A tryptophan sat among phenylalanines, methionines and leucines at the binding site of the target, a globin from Photobacterium, offering both a broad nonpolar face and a hydrogen bond donor. The binder was a nanobody, numbered here sequentially along its chain. All structures and outcomes were computed rather than measured, and real binding may differ.

Target sequence: MDVIQIFNDSYDRCNRNDEFLDIFYTKFFEKGERFKRMFDGVDMTKQMTMMKASLLIIMLASTSASARTSVRVYALRHGKDGLGIHEEDLNIWFSCLLEAVASCDPYFNPHVEEAWRRCFEDGLQIMREECG

Starting nanobody: QVQLVESGGGMVQPGGSLRLSCAASGFTLEDYLMSWVRRAPGKGPEWVSVIIPNGGETSYADSVEGRFTISRDNAKNTLYLQMNSLKPEDTALYYCARLDPGPFLGSDYWGQGTQVTVSS

Modelled complex:
Amino acid sequence: MDVIQIFNDSYDRCNRNDEFLDIFYTKFFEKGERFKRMFDGVDMTKQMTMMKASLLIIMLASTSASARTSVRVYALRHGKDGLGIHEEDLNIWFSCLLEAVASCDPYFNPHVEEAWRRCFEDGLQIMREECG
Amino acid sequence: QVQLVESGGGMVQPGGSLRLSCAASGFTLEDYLMSWVRRAPGKGPEWVSVIIPNGGETSYADSVEGRFTISRDNAKNTLYLQMNSLKPEDTALYYCARLDPGPFLGSDYWGQGTQVTVSS
Repeated sequence: MDVIQIFNDSYDRCNRNDEFLDIFYTKFFEKGERFKRMFDGVDMTKQMTMMKASLLIIMLASTSASARTSVRVYALRHGKDGLGIHEEDLNIWFSCLLEAVASCDPYFNPHVEEAWRRCFEDGLQIMREECG
Repeated sequence: QVQLVESGGGMVQPGGSLRLSCAASGFTLEDYLMSWVRRAPGKGPEWVSVIIPNGGETSYADSVEGRFTISRDNAKNTLYLQMNSLKPEDTALYYCARLDPGPFLGSDYWGQGTQVTVSS
């Protein structure tokens, strides 16, 4: 089965689980108080809704030149000239995402994990290039 | 100042169509990820559709795929949502959003919303 198809099926299963992004943010905030403080005053229901779209945009960087350009705009906002996000913080973020997928996708296995990693590889690399 | 003003909502029978507009000011719409989000009575917000800056690739929630089309007119700095084959379940307040969801946190701007009501 194609890597993109495996990812899309897993993404759809995770999004049908109402707890998916709650689990993600719980894990992410446990990694450091600084992450929690970034979201002070944020309507987390809105944030979780928009996060679903962000995941698709980052994934589309693997298949679209225009999506790669768009991801670079996001990278600038999070990097050294914007929010000051470091590469290690991005690695923590992605690790927490995979843990949430593992908790929420009943068909999670090494092939599903690899599909997420490969589909996010190009987008995450763009994000790392703008980190401080 | 960044502003997003939605319009085009209204009352329509099941099976009907509506076209929503979102006029953007204070920024160049084609440079940002733009999204439609809806909030049904008594429910939290639901992502509906997104359009990627510049290249214009689009994605949709499963519940609207094949029925709704997001688009933009860069010359008018306006985002659109064409809604066809409307169902009572599509009844909601529809918001246009400029989104910077990123891996951590981004600023997001939402308009005031435009009401869509689908009923017999």

## Trial 1: Position 104

Mutating Phe104 to Val in CDR3 gave a weaker predicted binder than the starting design. The ring had nestled among target residues including Phe28, Phe35, Met38 and Trp93. The variant could not be placed reliably, but valine was probably too small to fill that pocket.

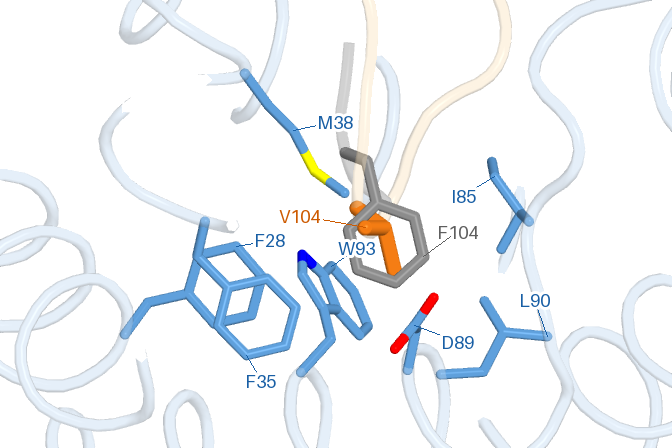
Phe104 to Val, with the old side chain gray, the new one orange, and target residues including Phe28, Met38 and Trp93 blue. Here and below, any dashes link polar atoms that lie close in one sampled model; the discussion ignores those that don't recur across predictions.

## Trial 2: Positions 57 and 103

Per the model, Glu57 to Arg with Pro103 to Ile probably impaired recognition. In CDR2, Glu57 had hydrogen-bonded to target Ser64 and Ser66, while Pro103 in CDR3 had rested against target Leu90 and Trp93. No dependable structure emerged, and this pairing could not apportion blame.

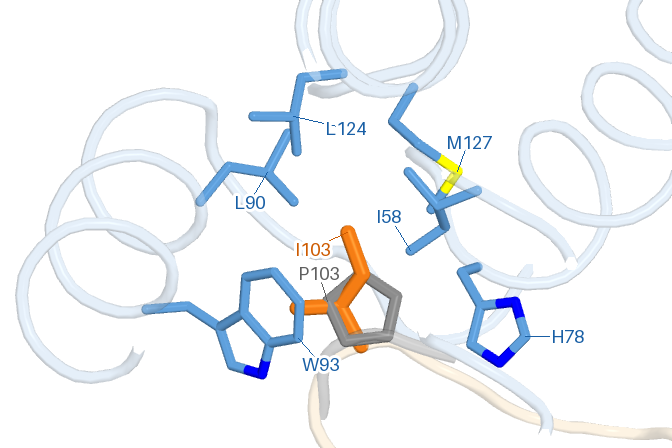
Pro103 to Ile, with target His78, Leu90 and Trp93.

## Trial 3: Position 104

For Phe104 to Tyr, the predicted verdict was an impaired binder. Tyrosine kept the ring but added a hydroxyl, which may have been costly to bury in the largely nonpolar pocket. Its own contacts remained uncertain.

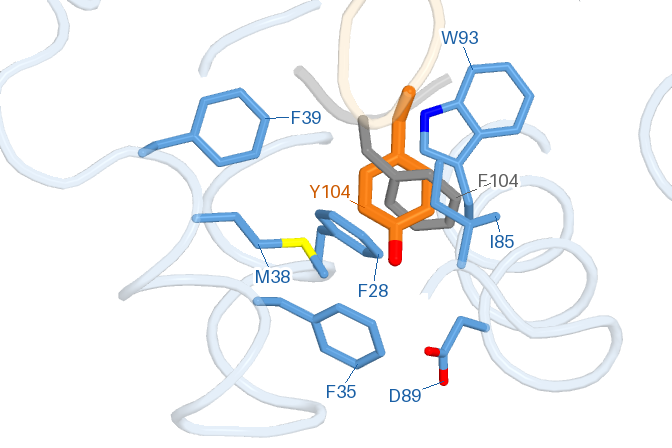
Phe104 to Tyr, with target Phe28, Phe35, Phe39 and Trp93.

## Trial 4: Positions 52 and 101

With Ile52 to Asp and Pro101 to His, the complex was expected to be less stable. Binder Ile52 had touched target Ile57, and binder Pro101 had leaned on target Tyr74. A charge beside a hydrophobic patch or a less rigid CDR3 could have been responsible, though the new arrangement was unresolved.

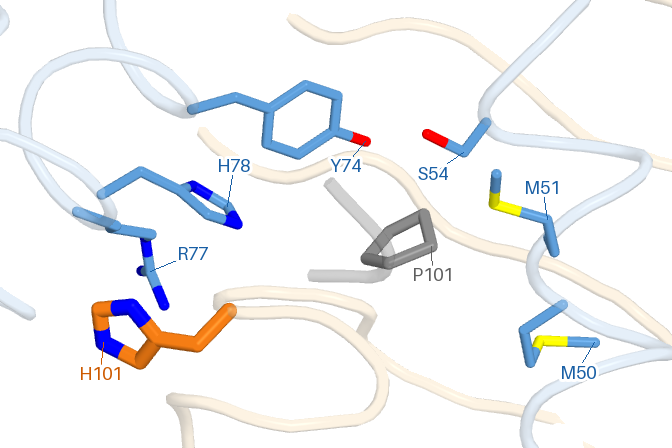
Pro101 to His, overlaid on the earlier pose, with target Met50, Tyr74 and His78.

## Trial 5: Position 55

Gly55 to Ala made an about equally effective binder in the prediction. This CDR2 position grazed target Ser66 before, and Ser66 and Ser70 afterward. The binder shifted and its Trp110 left target Met50. The added methyl apparently offered little, and it was not kept.

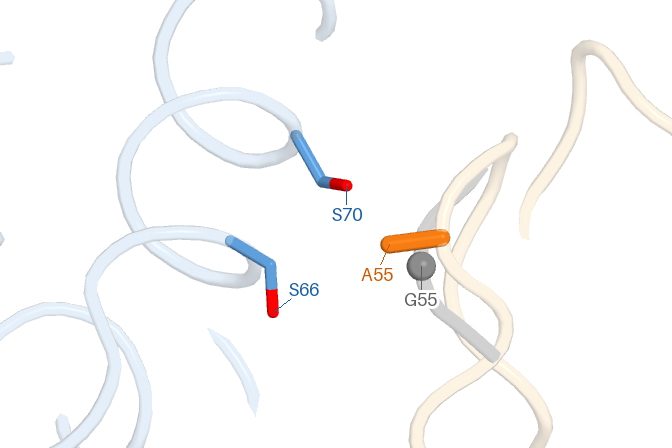
Gly55 to Ala, with target Ser66 and Ser70.

## Trial 6: Position 102

According to the model, Gly102 to Glu probably hindered recognition. This CDR3 glycine had only brushed target Ser54 and His78, so lost contacts hardly explained the result. No trustworthy placement was found; perhaps the loop needed glycine's flexibility or lacked room for a charged side chain.

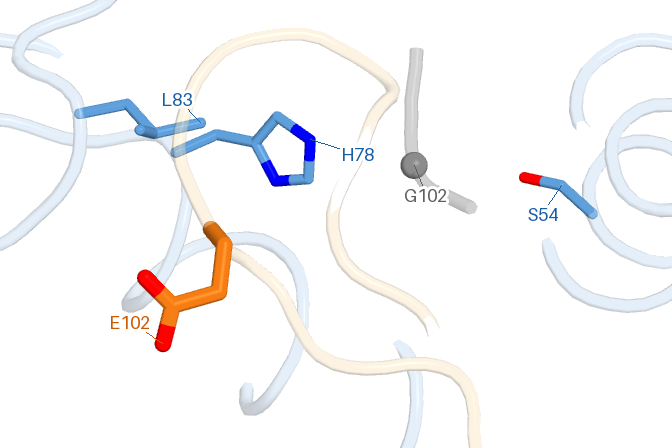
Gly102 to Glu, overlaid on the earlier pose, with target Ser54, His78 and Leu83.

## Trial 7: Position 57

Glu57 to Arg alone was judged a poorer binder by the model. Its geometry was uncertain, but the longer, positive side chain may have been unable to reproduce glutamate's hydrogen bonds to target Ser64 and Ser66.

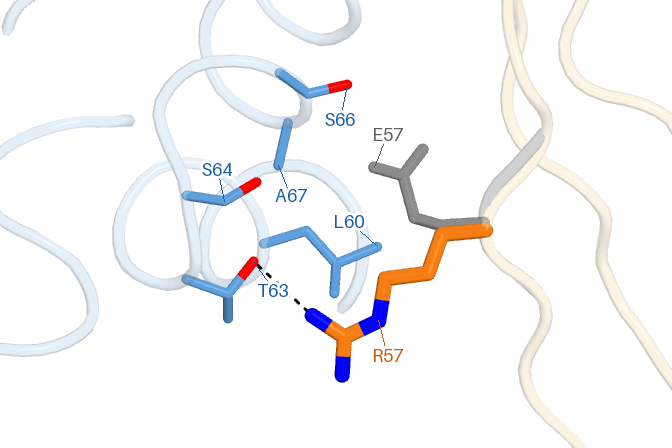
Glu57 to Arg, with target Leu60, Ser64 and Ser66.

## Trial 8: Positions 99 and 103

Once the binder acquired Leu99 to Glu and Pro103 to Ile, the modelled complex was less stable. Leu99 had lain against target Met50, an unlikely partner for a carboxylate, and Pro103 may have shaped the loop beside target Trp93. The variant had no reliable pose, and the two effects could not be separated.

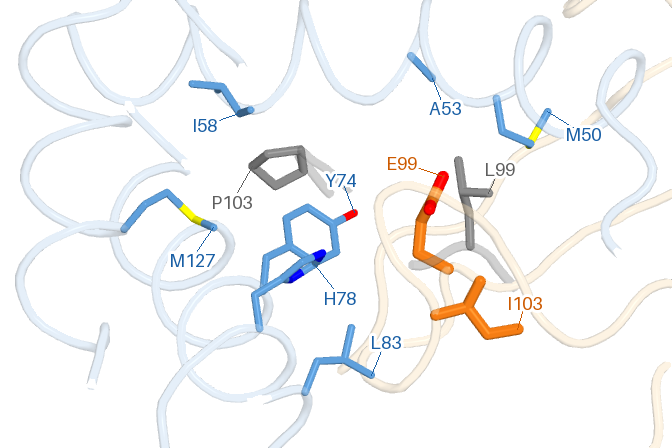
Leu99 to Glu and Pro103 to Ile, overlaid on the earlier pose, with target Met50, Tyr74, His78 and Met127.

## Trial 9: Position 29

Leu29 to Phe produced a far stronger predicted binder and became the best design so far. Neither side chain made lasting target contact from this CDR1 position. Elsewhere, binder Ile52 and Glu57 settled against target Ser66 and Ser64 respectively, while binder Pro101 lost its packing with target Tyr74. These changes did not readily explain so large a gain; the ring may have supported the loops from within.

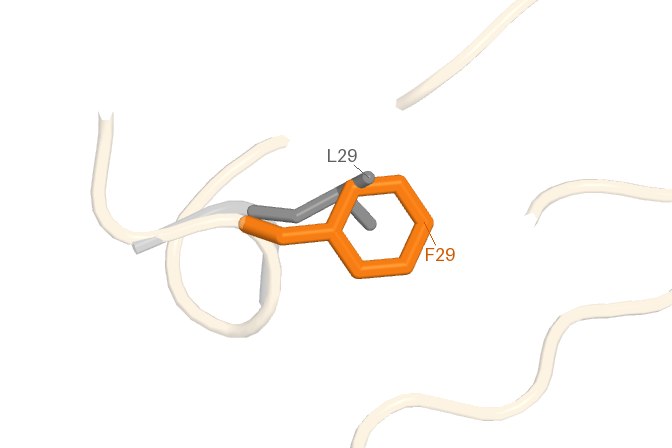
Leu29 to Phe, with no target residue near enough to be drawn.

## Trial 10: Positions 52 and 57

Per the model, adding Ile52 to Val and Glu57 to Leu to the Phe29 design probably enhanced recognition. The binder shifted, and both positions left the target serines: Val52 met target Leu56 and Leu60, and Leu57 met target Met59, Leu60 and Thr63. Binder Asp31 also reached target Val73 and Arg77, although some framework contacts disappeared. Matching nonpolar side chains to a nonpolar helix face plausibly helped, but neither mutation could claim sole credit. Both were carried forward.

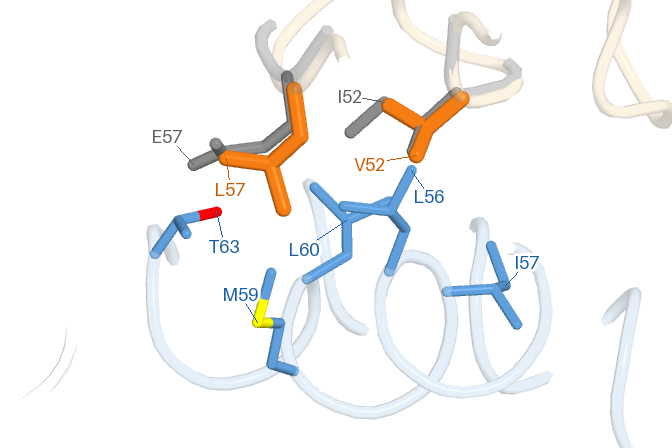
Ile52 to Val and Glu57 to Leu, with the old binder overlaid on the new pose beside target Leu56, Met59, Leu60 and Thr63.

## Trial 11: Position 33

For Leu33 to Phe, the computed verdict was a binder greatly impaired relative to the best design so far. The CDR1 leucine had fitted against target Ala53 and Ile57; the ring kept Ile57 but traded Ala53 for Ser70 and Tyr74. The binder moved, separating its Asp31 from target Val73 and its Val50 from target Leu56. Extra bulk seemingly forced a poorer fit despite new framework contacts.

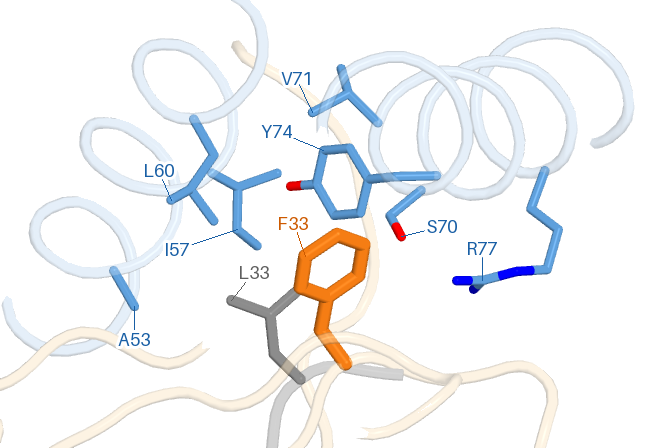
Leu33 to Phe, with target Ala53, Ile57, Ser70 and Tyr74.

## Trial 12: Position 108

With Asp108 to Trp, the complex was predicted to be much less stable. The CDR3 aspartate had formed a salt bridge with target Lys46. Losing that charge pair, adding a bulky ring, or both could account for the result, although the variant's placement was unclear.

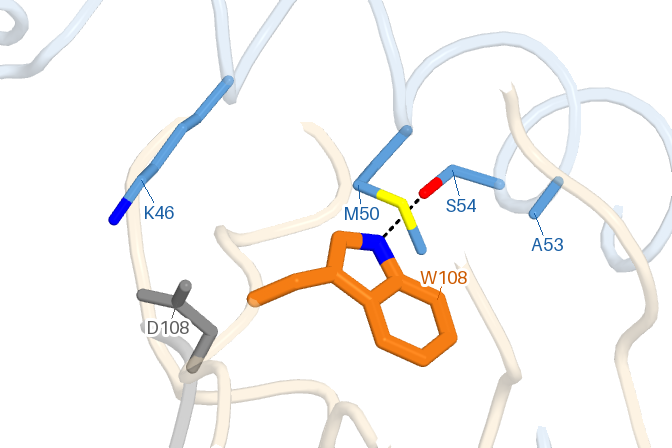
Asp108 to Trp, with target Lys46 and Met50.

## Trial 13: Position 57

As a variant of the best design so far, Leu57 to Thr was a far weaker predicted binder. The pose changed, and threonine hydrogen-bonded to target Ser64 and Ser66 instead of covering Met59, Leu60 and Thr63. Glutamate had once made bonds to the same serines, suggesting that hydrophobic packing was worth more here than those polar contacts.

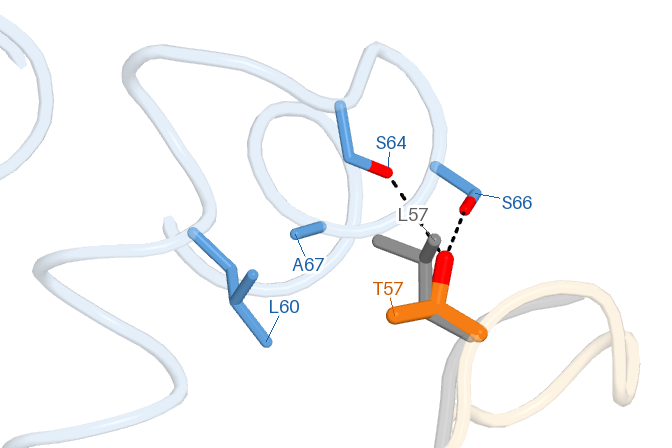
Leu57 to Thr, with the old binder overlaid on the new pose beside target Leu60, Ser64 and Ser66.

## Trial 14: Position 103

In the model, Pro103 to Ile alone probably impaired recognition severely. Isoleucine kept the backbone hydrogen bond to target Trp93 and gained packing against target Ile58, Leu90 and Trp93, while losing His78. Binder Asn54 also left target Leu60. The contacts gave no clear reason for so large a penalty, which may have reflected the loss of proline's backbone constraint.

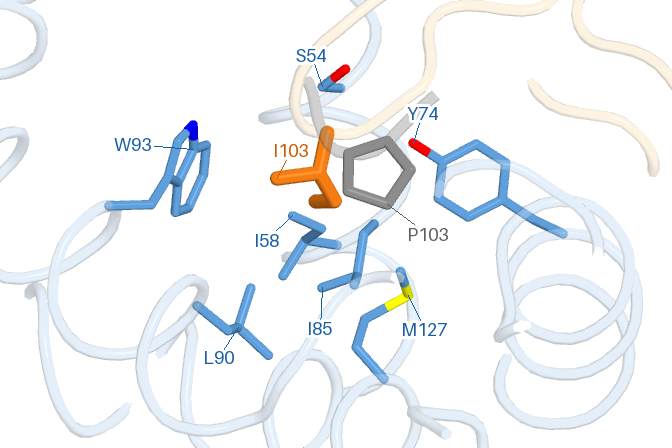
Pro103 to Ile, with target Ile58, Ile85, Trp93 and Met127.

## Trial 15: Position 32

Tyr32 to Gln was rated a much poorer binder in the prediction. The CDR1 tyrosine had lain against target Arg77, possibly benefiting from the attraction between an aromatic ring and a cation. Glutamine offered no such ring, and its contacts could not be established.

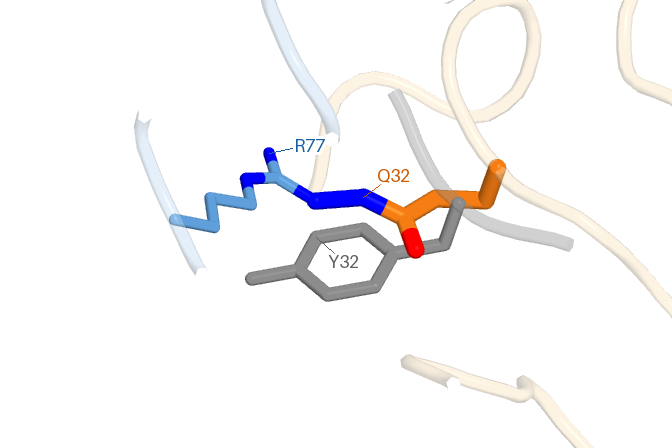
Tyr32 to Gln, with target Arg77.

## Trial 16: Position 104

Given Phe104 to Glu, the complex was expected to be far less stable. No credible arrangement was obtained, but burying a negative charge among target Phe28, Met38, Ile85 and Trp93, beside acidic Asp89, would likely be costly. Together with valine and tyrosine, this pointed to a need for a large, wholly nonpolar side chain.

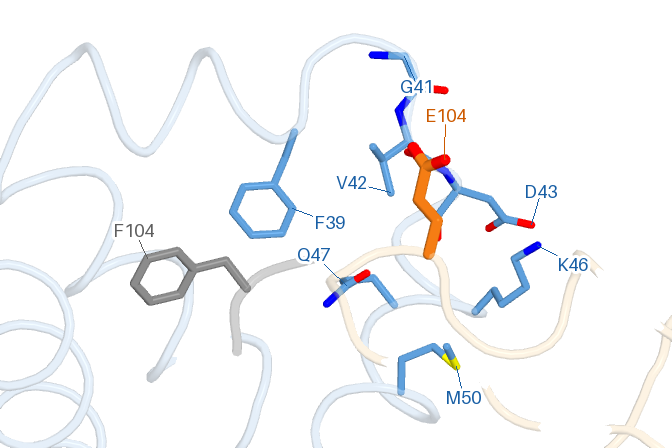
Phe104 to Glu, overlaid on the earlier pose, with target Phe39, Val42, Lys46 and Gln47.

The best design overall carried Leu29 to Phe, Ile52 to Val and Glu57 to Leu, and was predicted to bind far better than the start.

Final nanobody: QVQLVESGGGMVQPGGSLRLSCAASGFTFEDYLMSWVRRAPGKGPEWVSVIVPNGGLTSYADSVEGRFTISRDNAKNTLYLQMNSLKPEDTALYYCARLDPGPFLGSDYWGQGTQVTVSS

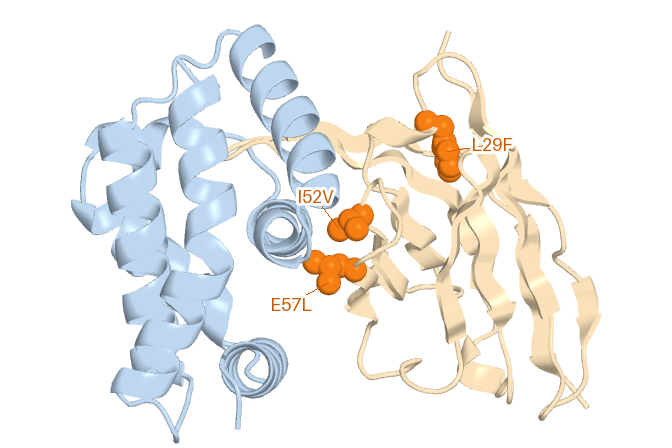
The final complex, with the target pale blue, the binder pale orange, and binder Phe29, Val52 and Leu57 as orange spheres.

Against this globin, the predictions favored a CDR3 with glycine at 102, proline at 103 and phenylalanine at 104, reaching into the pocket around target Trp93. They favored nonpolar CDR2 side chains, Leu57 accompanied by Val52, around target Leu60. In CDR1 they preferred aromatic Tyr32 against target Arg77, moderately sized Leu33 against target Ile57, and Phe29 away from direct contact. Acidic binder residues completed the interface, with Asp108 pairing with target Lys46 and Asp100, which was never varied, with target Arg77.

The predictions disfavored a smaller, more polar or charged residue at binder position 104, glutamate at 102, isoleucine at 103, arginine or threonine at 57, added bulk at 33, and replacing the ring at 32 or the acid at 108.